# Tuning a minibinder against a Paenibacillus DUF1805 protein

The target was a DUF1805 domain-containing protein from Paenibacillus.

Target sequence: MMQMVPYILDNGKTVIGVEVKLPKTTLLVWMTDKGYIMCGALDVELLNRDLAERGILAGRAVGVRTLEQLMEAPLESVTTHAEQIGIHVGMSGKDALLLLS

Starting binder: MKKLSPEKLEEIAEKMLDEGDKSFLEQYPDDPDLKELIEFVYELLEEAKSQEDPELKKSLYELAAVILLNFFRKKGFEDEDFYKKYIKALKQ

Backbone model:
């Protein structure tokens, strides 16, 4: 089951939450027009190794089960391009989304 | 990142979904996680088509392609030709 949820950040910008409940897992993403943060299903090393030319701005957090948890959790890994705009490991999802918005 | 238009990313993601659907139905005809994921990606692509913001469309199409690549790789699929083909397409 897919749900899409708008959220208004402190800077007034809207980001889109995507939640997909599967039988054994839940896919979670917060989307912006510049990039996204995602649950542990995101393979950040694939993005950095094989898709570096795309310049993808992304990060992941592990151990999250809800969009709220993903918004608040510290990022466990981020793409190289996300680091270039100030997004770093340990940053909350909300703070990363502010930089992406 | 700036070489692929939203229309080209849509084309890539739709081809990935169509080829992945066919390939995985042959290998995993009764996998409920796979079936639901494929249906989700179809819905995600339709939502991306309805968006007016071209940068949001690009992000949604790119996400759909990345989700399919990540899922196929995590399943340990022997379809390296599929993976290599679509990595190449997404790079140009």
């Amino acid at each position: 089951m897919m749900q899409m949820v708008p959220y208004i950040l402190d800077n007034g910008k809207t980001v889109i939450g995507v939640e997909v409940k599967l039988p054994k897992t839940t896919l979670l993403v917060w989307m912006t027009d510049k990039g996204y943060i995602m649950c542990g299903a995101l393979d950040v090393e694939l993005l950095n190794r094989d898709l570096a030319e795309r310049g993808i701005l992304a990060g992941r957090a592990v151990g999250v089960r809800t969009l709220e948890q993903l918004m608040e959790a510290p990022l466990e890994s981020v793409t190289t391009h996300a680091e270039q705009i100030g997004i770093h490991v340990g940053m909350s999802g909300k703070d990363a989304l502010l930089l992406l918005s | 990142m700036k070489k692929l238009s939203p229309e080209k990313l849509e084309e890539i993601a739709e081809k990935m979904l169509d080829e992945g659907d066919k390939s995985f139905l042959e290998q995993y005809p009764d996998d409920p996680d796979l079936k639901e994921l494929i249906e989700f990606v179809y819905e995600l692509l339709e939502e991306a088509k309805s968006q007016e913001d071209p940068e949001l469309k690009k992000s949604l199409y790119e996400l759909a392609a990345v989700i399919l690549l990540n899922f196929f790789r995590k399943k340990g699929f022997e379809d390296e030709d599929f993976y290599k083909k679509y990595i190449k397409a997404l790079k140009q």

Every structure and binding effect described here was computed, not measured.

## Trial 1

Changing the binder's proline 32 to leucine and leucine 63 to phenylalanine gave predicted affinity similar to the starting baseline. On helix 3, Phe63 kept leucine's contacts with the target's strand residues Val29, Met31 and Tyr36 and added Met38, so an aromatic ring seemed to fit. Leu32 only grazed target Pro23, which proline had rested against. Neither change was kept.

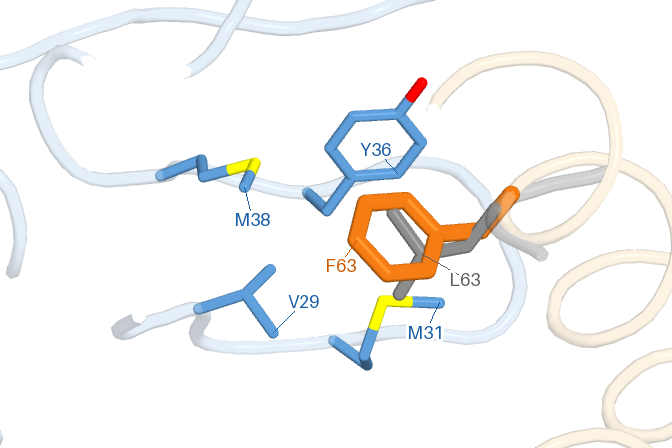
Leucine 63 to phenylalanine near target Val29, Met31, Tyr36 and Met38, with the old side chain gray, the new one orange and target residues blue. Only one of the repeated predictions is pictured each time, with dashes for its possible hydrogen bonds; only those that persist from model to model count as bonds in the text.

## Trial 2

With leucine 56 changed to serine and valine 66 to phenylalanine, predicted recognition deteriorated, and the baseline stayed. Both sat on helix 3, where Leu56 had brushed target Thr32 and Asp33, and Val66 had nestled against target Leu47. The variant could not be placed reliably, so crowding by the ring was only a guess.

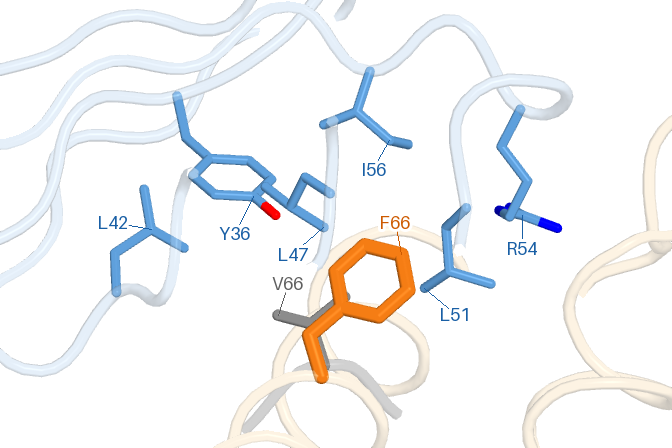
Valine 66 to phenylalanine among target Tyr36, Leu42, Leu47, Leu51, Arg54 and Ile56.

## Trial 3

When the binder took on leucine 37 to threonine, its modelled engagement was preserved. This helix 2 leucine had only skimmed target Leu22 and Leu27, and threonine made no consistent contact, suggesting a peripheral position. The baseline stood.

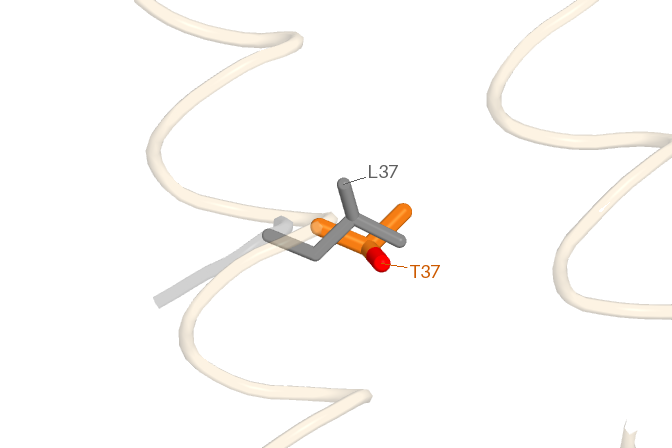
Leucine 37 to threonine, with the old binder overlaid on the new pose and no target residue close enough to draw.

## Trial 4

The variant with proline 32 to glutamate and asparagine 70 to isoleucine was predicted to enhance affinity and became the baseline. Glu32 lay against target Pro23, as proline had. On helix 3, Asn70 had hovered near target Ala41, Leu42, Asp43 and Leu46, whereas Ile70 settled onto Leu42 and Asp43. Neighboring binder Phe71 also reached target Leu27. A nonpolar side chain plausibly suited this leucine-rich patch, though neither change was tested alone.

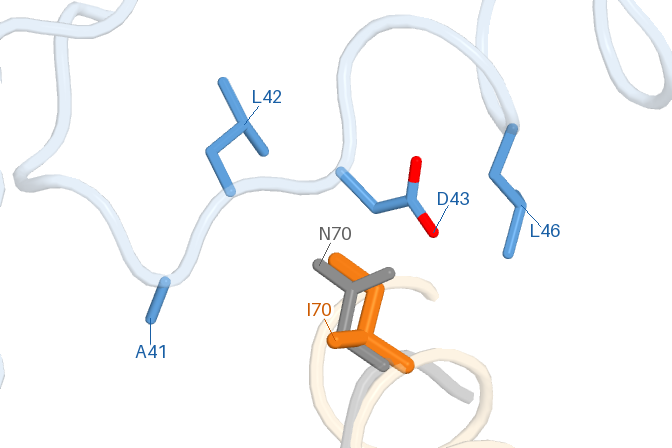
Asparagine 70 to isoleucine beside target Ala41, Leu42, Asp43 and Leu46.

## Trial 5

Relative to the baseline, leucine 4 to phenylalanine with tyrosine 83 to phenylalanine made the predicted interaction much weaker, and both were dropped. Phe4, in the opening loop, pressed on target Arg54, which leucine had only brushed. On helix 4, Tyr83 had lain against target Leu46 and Asp50 and hydrogen-bonded to Asp50. Phe83, lacking the hydroxyl, lost that bond and barely reached Leu46, a plausible source of the decline.

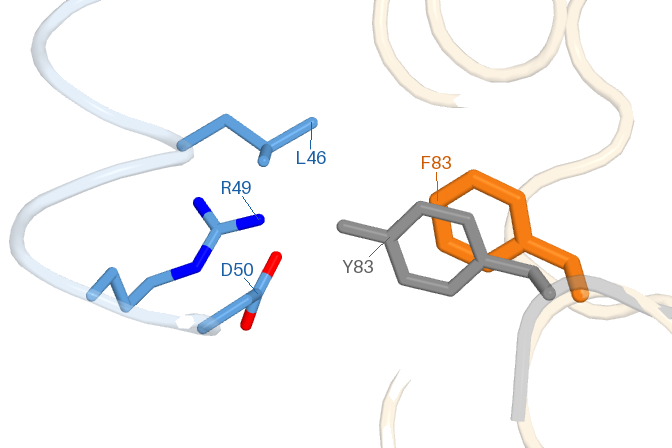
Tyrosine 83 to phenylalanine near target Leu46, Arg49 and Asp50.

## Trial 6

Changing glutamate 62 to aspartate and isoleucine 67 to leucine, both on helix 3, gave far lower computed affinity. The shorter Asp62 kept the salt bridge to target Arg54 but lost contact with target Ile56, hinting that reach mattered as well as charge. Leu67 remained marginal, grazing target Leu27 as well as Met38. The binder's Asp33 also lost its hold on target Lys24. The baseline was retained.

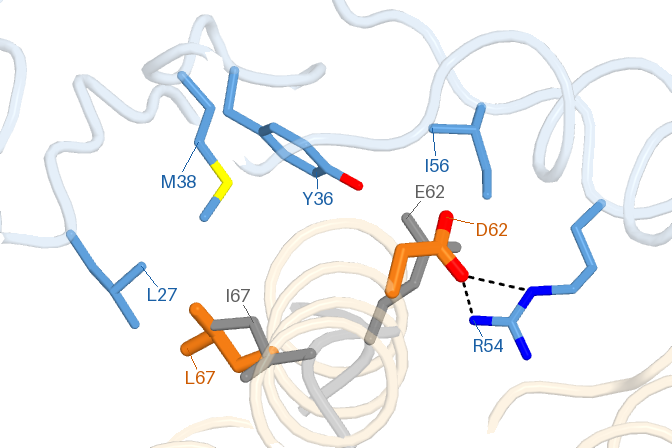
Glutamate 62 to aspartate and isoleucine 67 to leucine, with target Leu27, Tyr36, Met38, Arg54 and Ile56.

## Trial 7

With tyrosine 28 changed to leucine and tyrosine 83 to phenylalanine, predicted recognition deteriorated sharply, leaving the baseline in place. The loop residue Tyr28 had made no lasting target contact, and the variant yielded no trustworthy pose. Removing the hydroxyl that bonded to target Asp50 had now accompanied a large decline twice, although never in isolation.

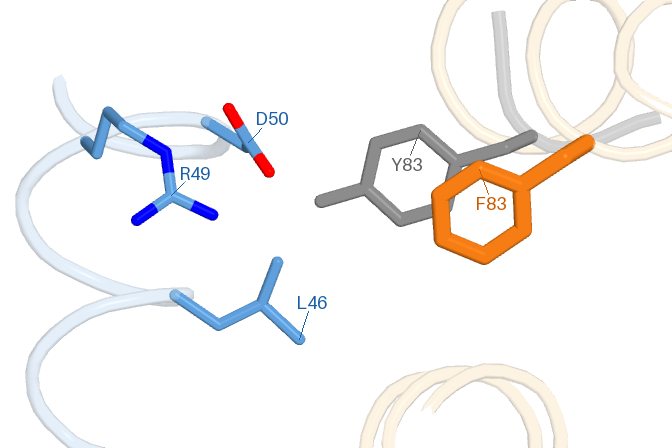
Tyrosine 83 to phenylalanine, shown with target Leu46, Arg49 and Asp50.

## Trial 8

When the binder took on leucine 56 to isoleucine and leucine 60 to phenylalanine, its expected engagement held steady. Ile56 sat more firmly on target Asp33, while Phe60, also on helix 3, extended from target Met31 to Met4 and Ile16. Meanwhile, binder Glu32 left target Pro23 and the hydrogen bond to target Lys24 disappeared, perhaps offsetting the broader nonpolar contact. The baseline stayed.

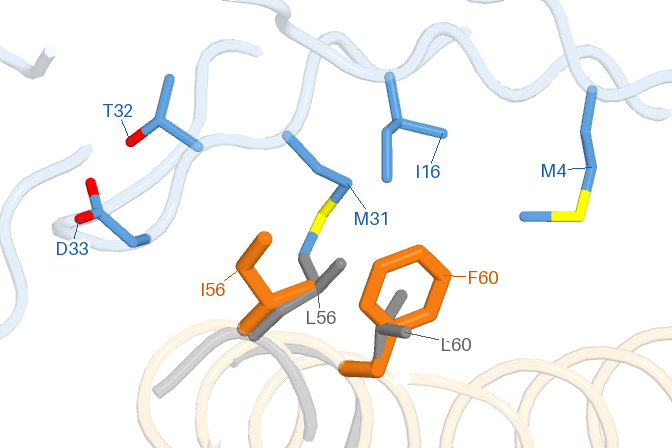
Leucine 60 to phenylalanine and leucine 56 to isoleucine, with target Met4, Ile16, Met31, Thr32 and Asp33.

## Trial 9

The pairing of methionine 1 to serine and leucine 90 to phenylalanine was predicted to lower affinity and was set aside. The first residue stayed marginal, brushing target Arg54 instead of Glu53. On helix 4, Phe90 kept leucine's contact with target Leu51 and leaned on Arg54, but lost its backbone hydrogen bond to that arginine. Contacts with target Pro23 and Lys24 slipped too.

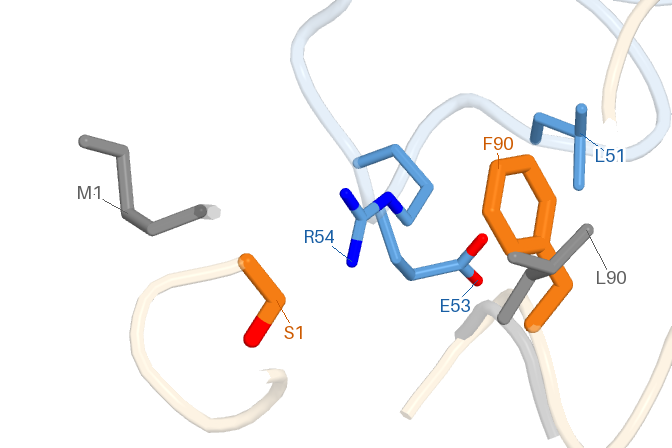
Leucine 90 to phenylalanine and methionine 1 to serine, near target Leu51, Glu53 and Arg54.

## Trial 10

Against the baseline, lysine 2 to phenylalanine with leucine 90 to phenylalanine made the modelled interaction far weaker. Lys2 had rested on target Arg54, which Phe2 scarcely reached. Phe90 kept its backbone hydrogen bond this time, but binder Tyr83 lost its grip on target Leu46 and Asp50, possibly the costlier loss. Neither change was adopted.

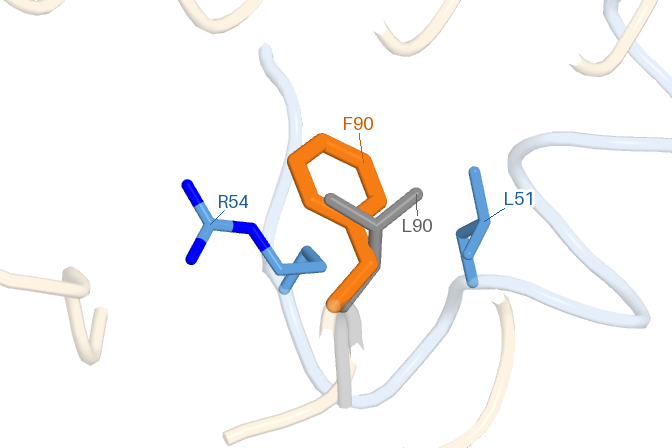
Leucine 90 to phenylalanine beside target Leu51 and Arg54.

## Trial 11

Changing leucine 9 to isoleucine and glutamate 32 to arginine gave lower predicted affinity, so the baseline remained. On helix 1, Ile9 grazed target Arg54 just as leucine had. Arg32 lost glutamate's contact with target Pro23, and the neighboring hydrogen bond to target Lys24 vanished. A positive charge may have been unwelcome near that lysine.

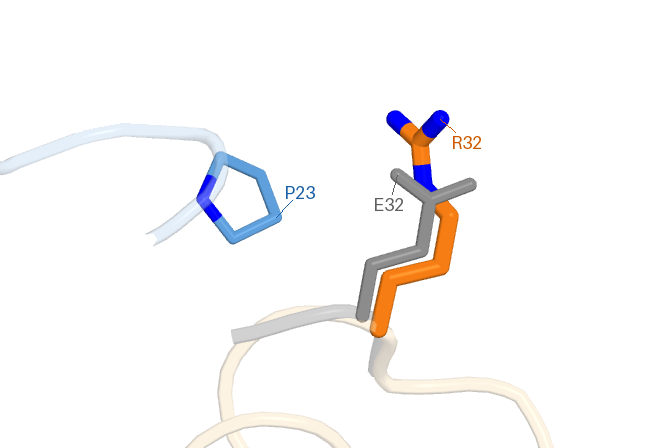
Glutamate 32 to arginine near target Pro23.

## Trial 12

With glutamate 32 changed to aspartate and leucine 56 to phenylalanine, predicted recognition continued essentially unaltered. Asp32 kept the negative charge but only skimmed target Pro23. Phe56 traded light contact with target Thr32 and Asp33 for a seat on nonpolar Ile16 and Met31. The effects may have cancelled or both been small, and neither change was carried forward.

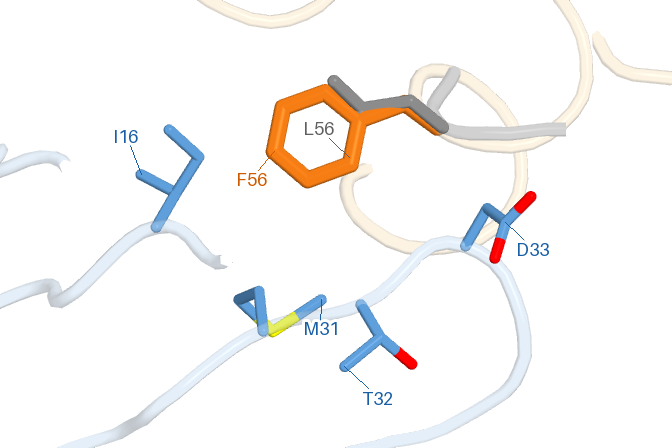
Leucine 56 to phenylalanine with target Ile16, Met31, Thr32 and Asp33.

## Trial 13

When the binder took on leucine 4 to glycine, its computed engagement was enhanced, setting a new baseline. Leucine had barely met target Arg54, and glycine made no stable contact. However, binder Lys3 gained hydrogen bonds to target Glu53 and Arg54, and binder Leu56 reached target Ile16. Glycine's flexibility and lack of bulk probably let the opening loop settle more favorably.

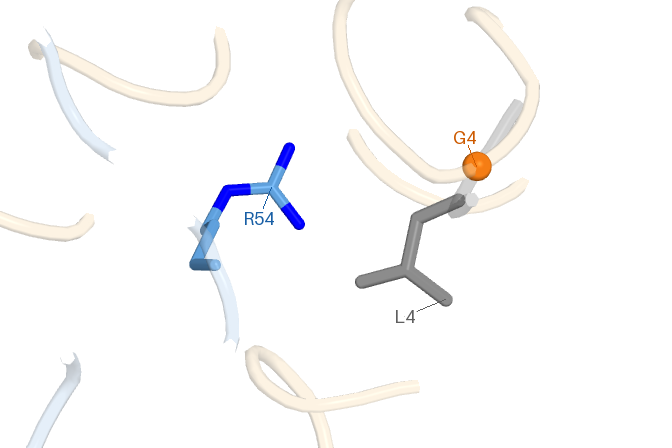
Leucine 4 to glycine near target Arg54.

## Trial 14

The variant with serine 59 to isoleucine and leucine 90 to phenylalanine was predicted to reduce affinity and was not kept. On helix 3, Ser59 had hydrogen-bonded to the backbone of target Thr32 and Asp33. Ile59 touched target Met31, Asp33 and Lys34 but had no hydroxyl to make those bonds, probably a poor trade. Phe90 retained leucine's contacts and again leaned on target Arg54. It had now appeared in three declines, always with another change.

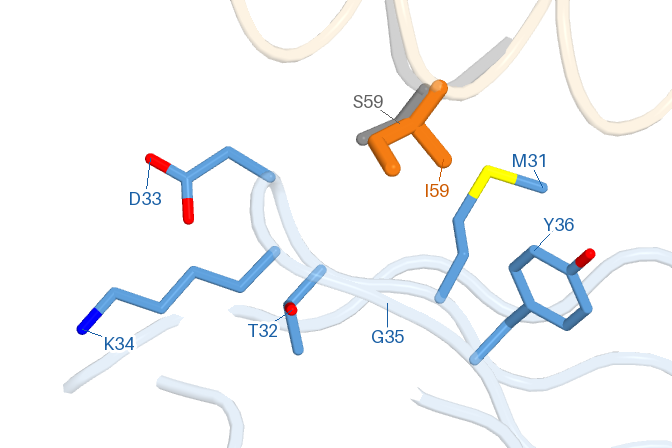
Serine 59 to isoleucine among target Met31, Thr32, Asp33, Lys34, Gly35 and Tyr36.

## Trial 15

Relative to the baseline, leucine 37 to glutamine with glutamate 43 to leucine weakened the predicted interaction, and both were discarded. On helix 2, Gln37 stayed peripheral near target Leu27, and Leu43 lay on target Met2 as glutamate had. The binder's Asp33 swapped its hydrogen bond to the backbone of target Lys24 for a salt bridge. These contacts offered no clear explanation.

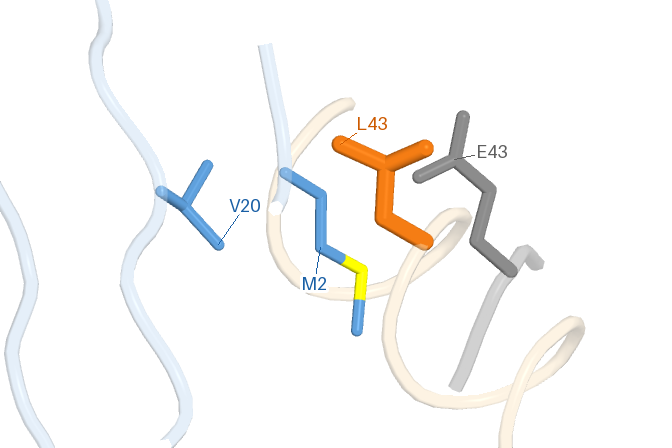
Glutamate 43 to leucine beside target Met2 and Val20.

## Trial 16

Changing methionine 1 to serine and aspartate 33 to glutamate gave higher predicted affinity, and both were kept. Neither Met1 nor Ser1 made regular target contact. On helix 2, Glu33 preserved aspartate's contacts with target Pro23 and Lys24, including the hydrogen bond, and also reached Leu22. Binder Phe40 gained target Leu27. Glutamate's extra length seemed the likelier contributor, though it was not isolated.

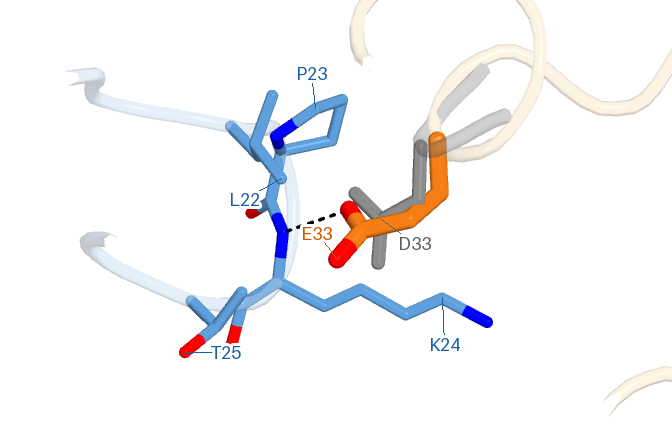
Aspartate 33 to glutamate with target Leu22, Pro23, Lys24 and Thr25.

## The final design

Trial 16 gave the best design, predicted to bind far better than the start, with a confidently modelled interface. It carried methionine 1 to serine, leucine 4 to glycine, proline 32 to glutamate, aspartate 33 to glutamate and asparagine 70 to isoleucine.

Final binder: SKKGSPEKLEEIAEKMLDEGDKSFLEQYPDDEELKELIEFVYELLEEAKSQEDPELKKSLYELAAVILLIFFRKKGFEDEDFYKKYIKALKQ

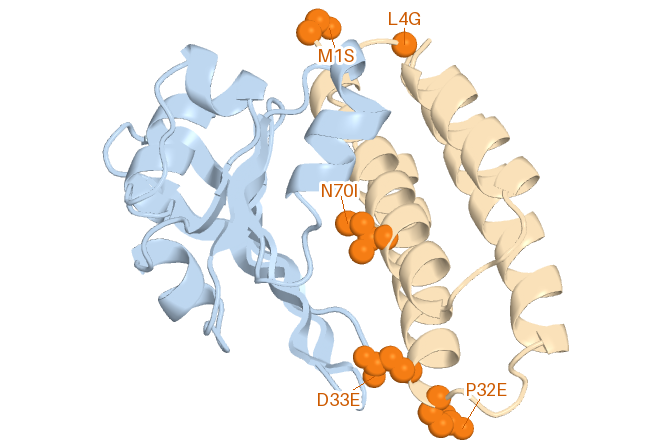
The final complex, with the target pale blue, the binder pale orange and side chains that differ from the start as orange spheres.

## What the target wants

The predictions favored a nonpolar center, with binder Phe40, Leu56, Leu60, Leu63 and Phe71 covering the target's strands. Binder Val66, Ile70, Ile87 and Leu90 met the leucines in and beside the target's helical region.

Around that center, they favored well-placed polar groups: binder Tyr83 bonding to target Asp50, Ser59 to the Thr32 backbone, Glu33 to the Lys24 backbone, and Glu62 pairing with Arg54. Glycine at binder position 4 was the only improvement shown in isolation.

The other evidence came largely from paired changes, but it argued against removing the hydroxyls at binder positions 59 and 83, shortening Glu62, or putting arginine at 32. Phenylalanine appeared tolerated at 56, 60 and 63 without a net gain, while every variant carrying it at 2, 4, 66 or 90 was predicted to bind more weakly.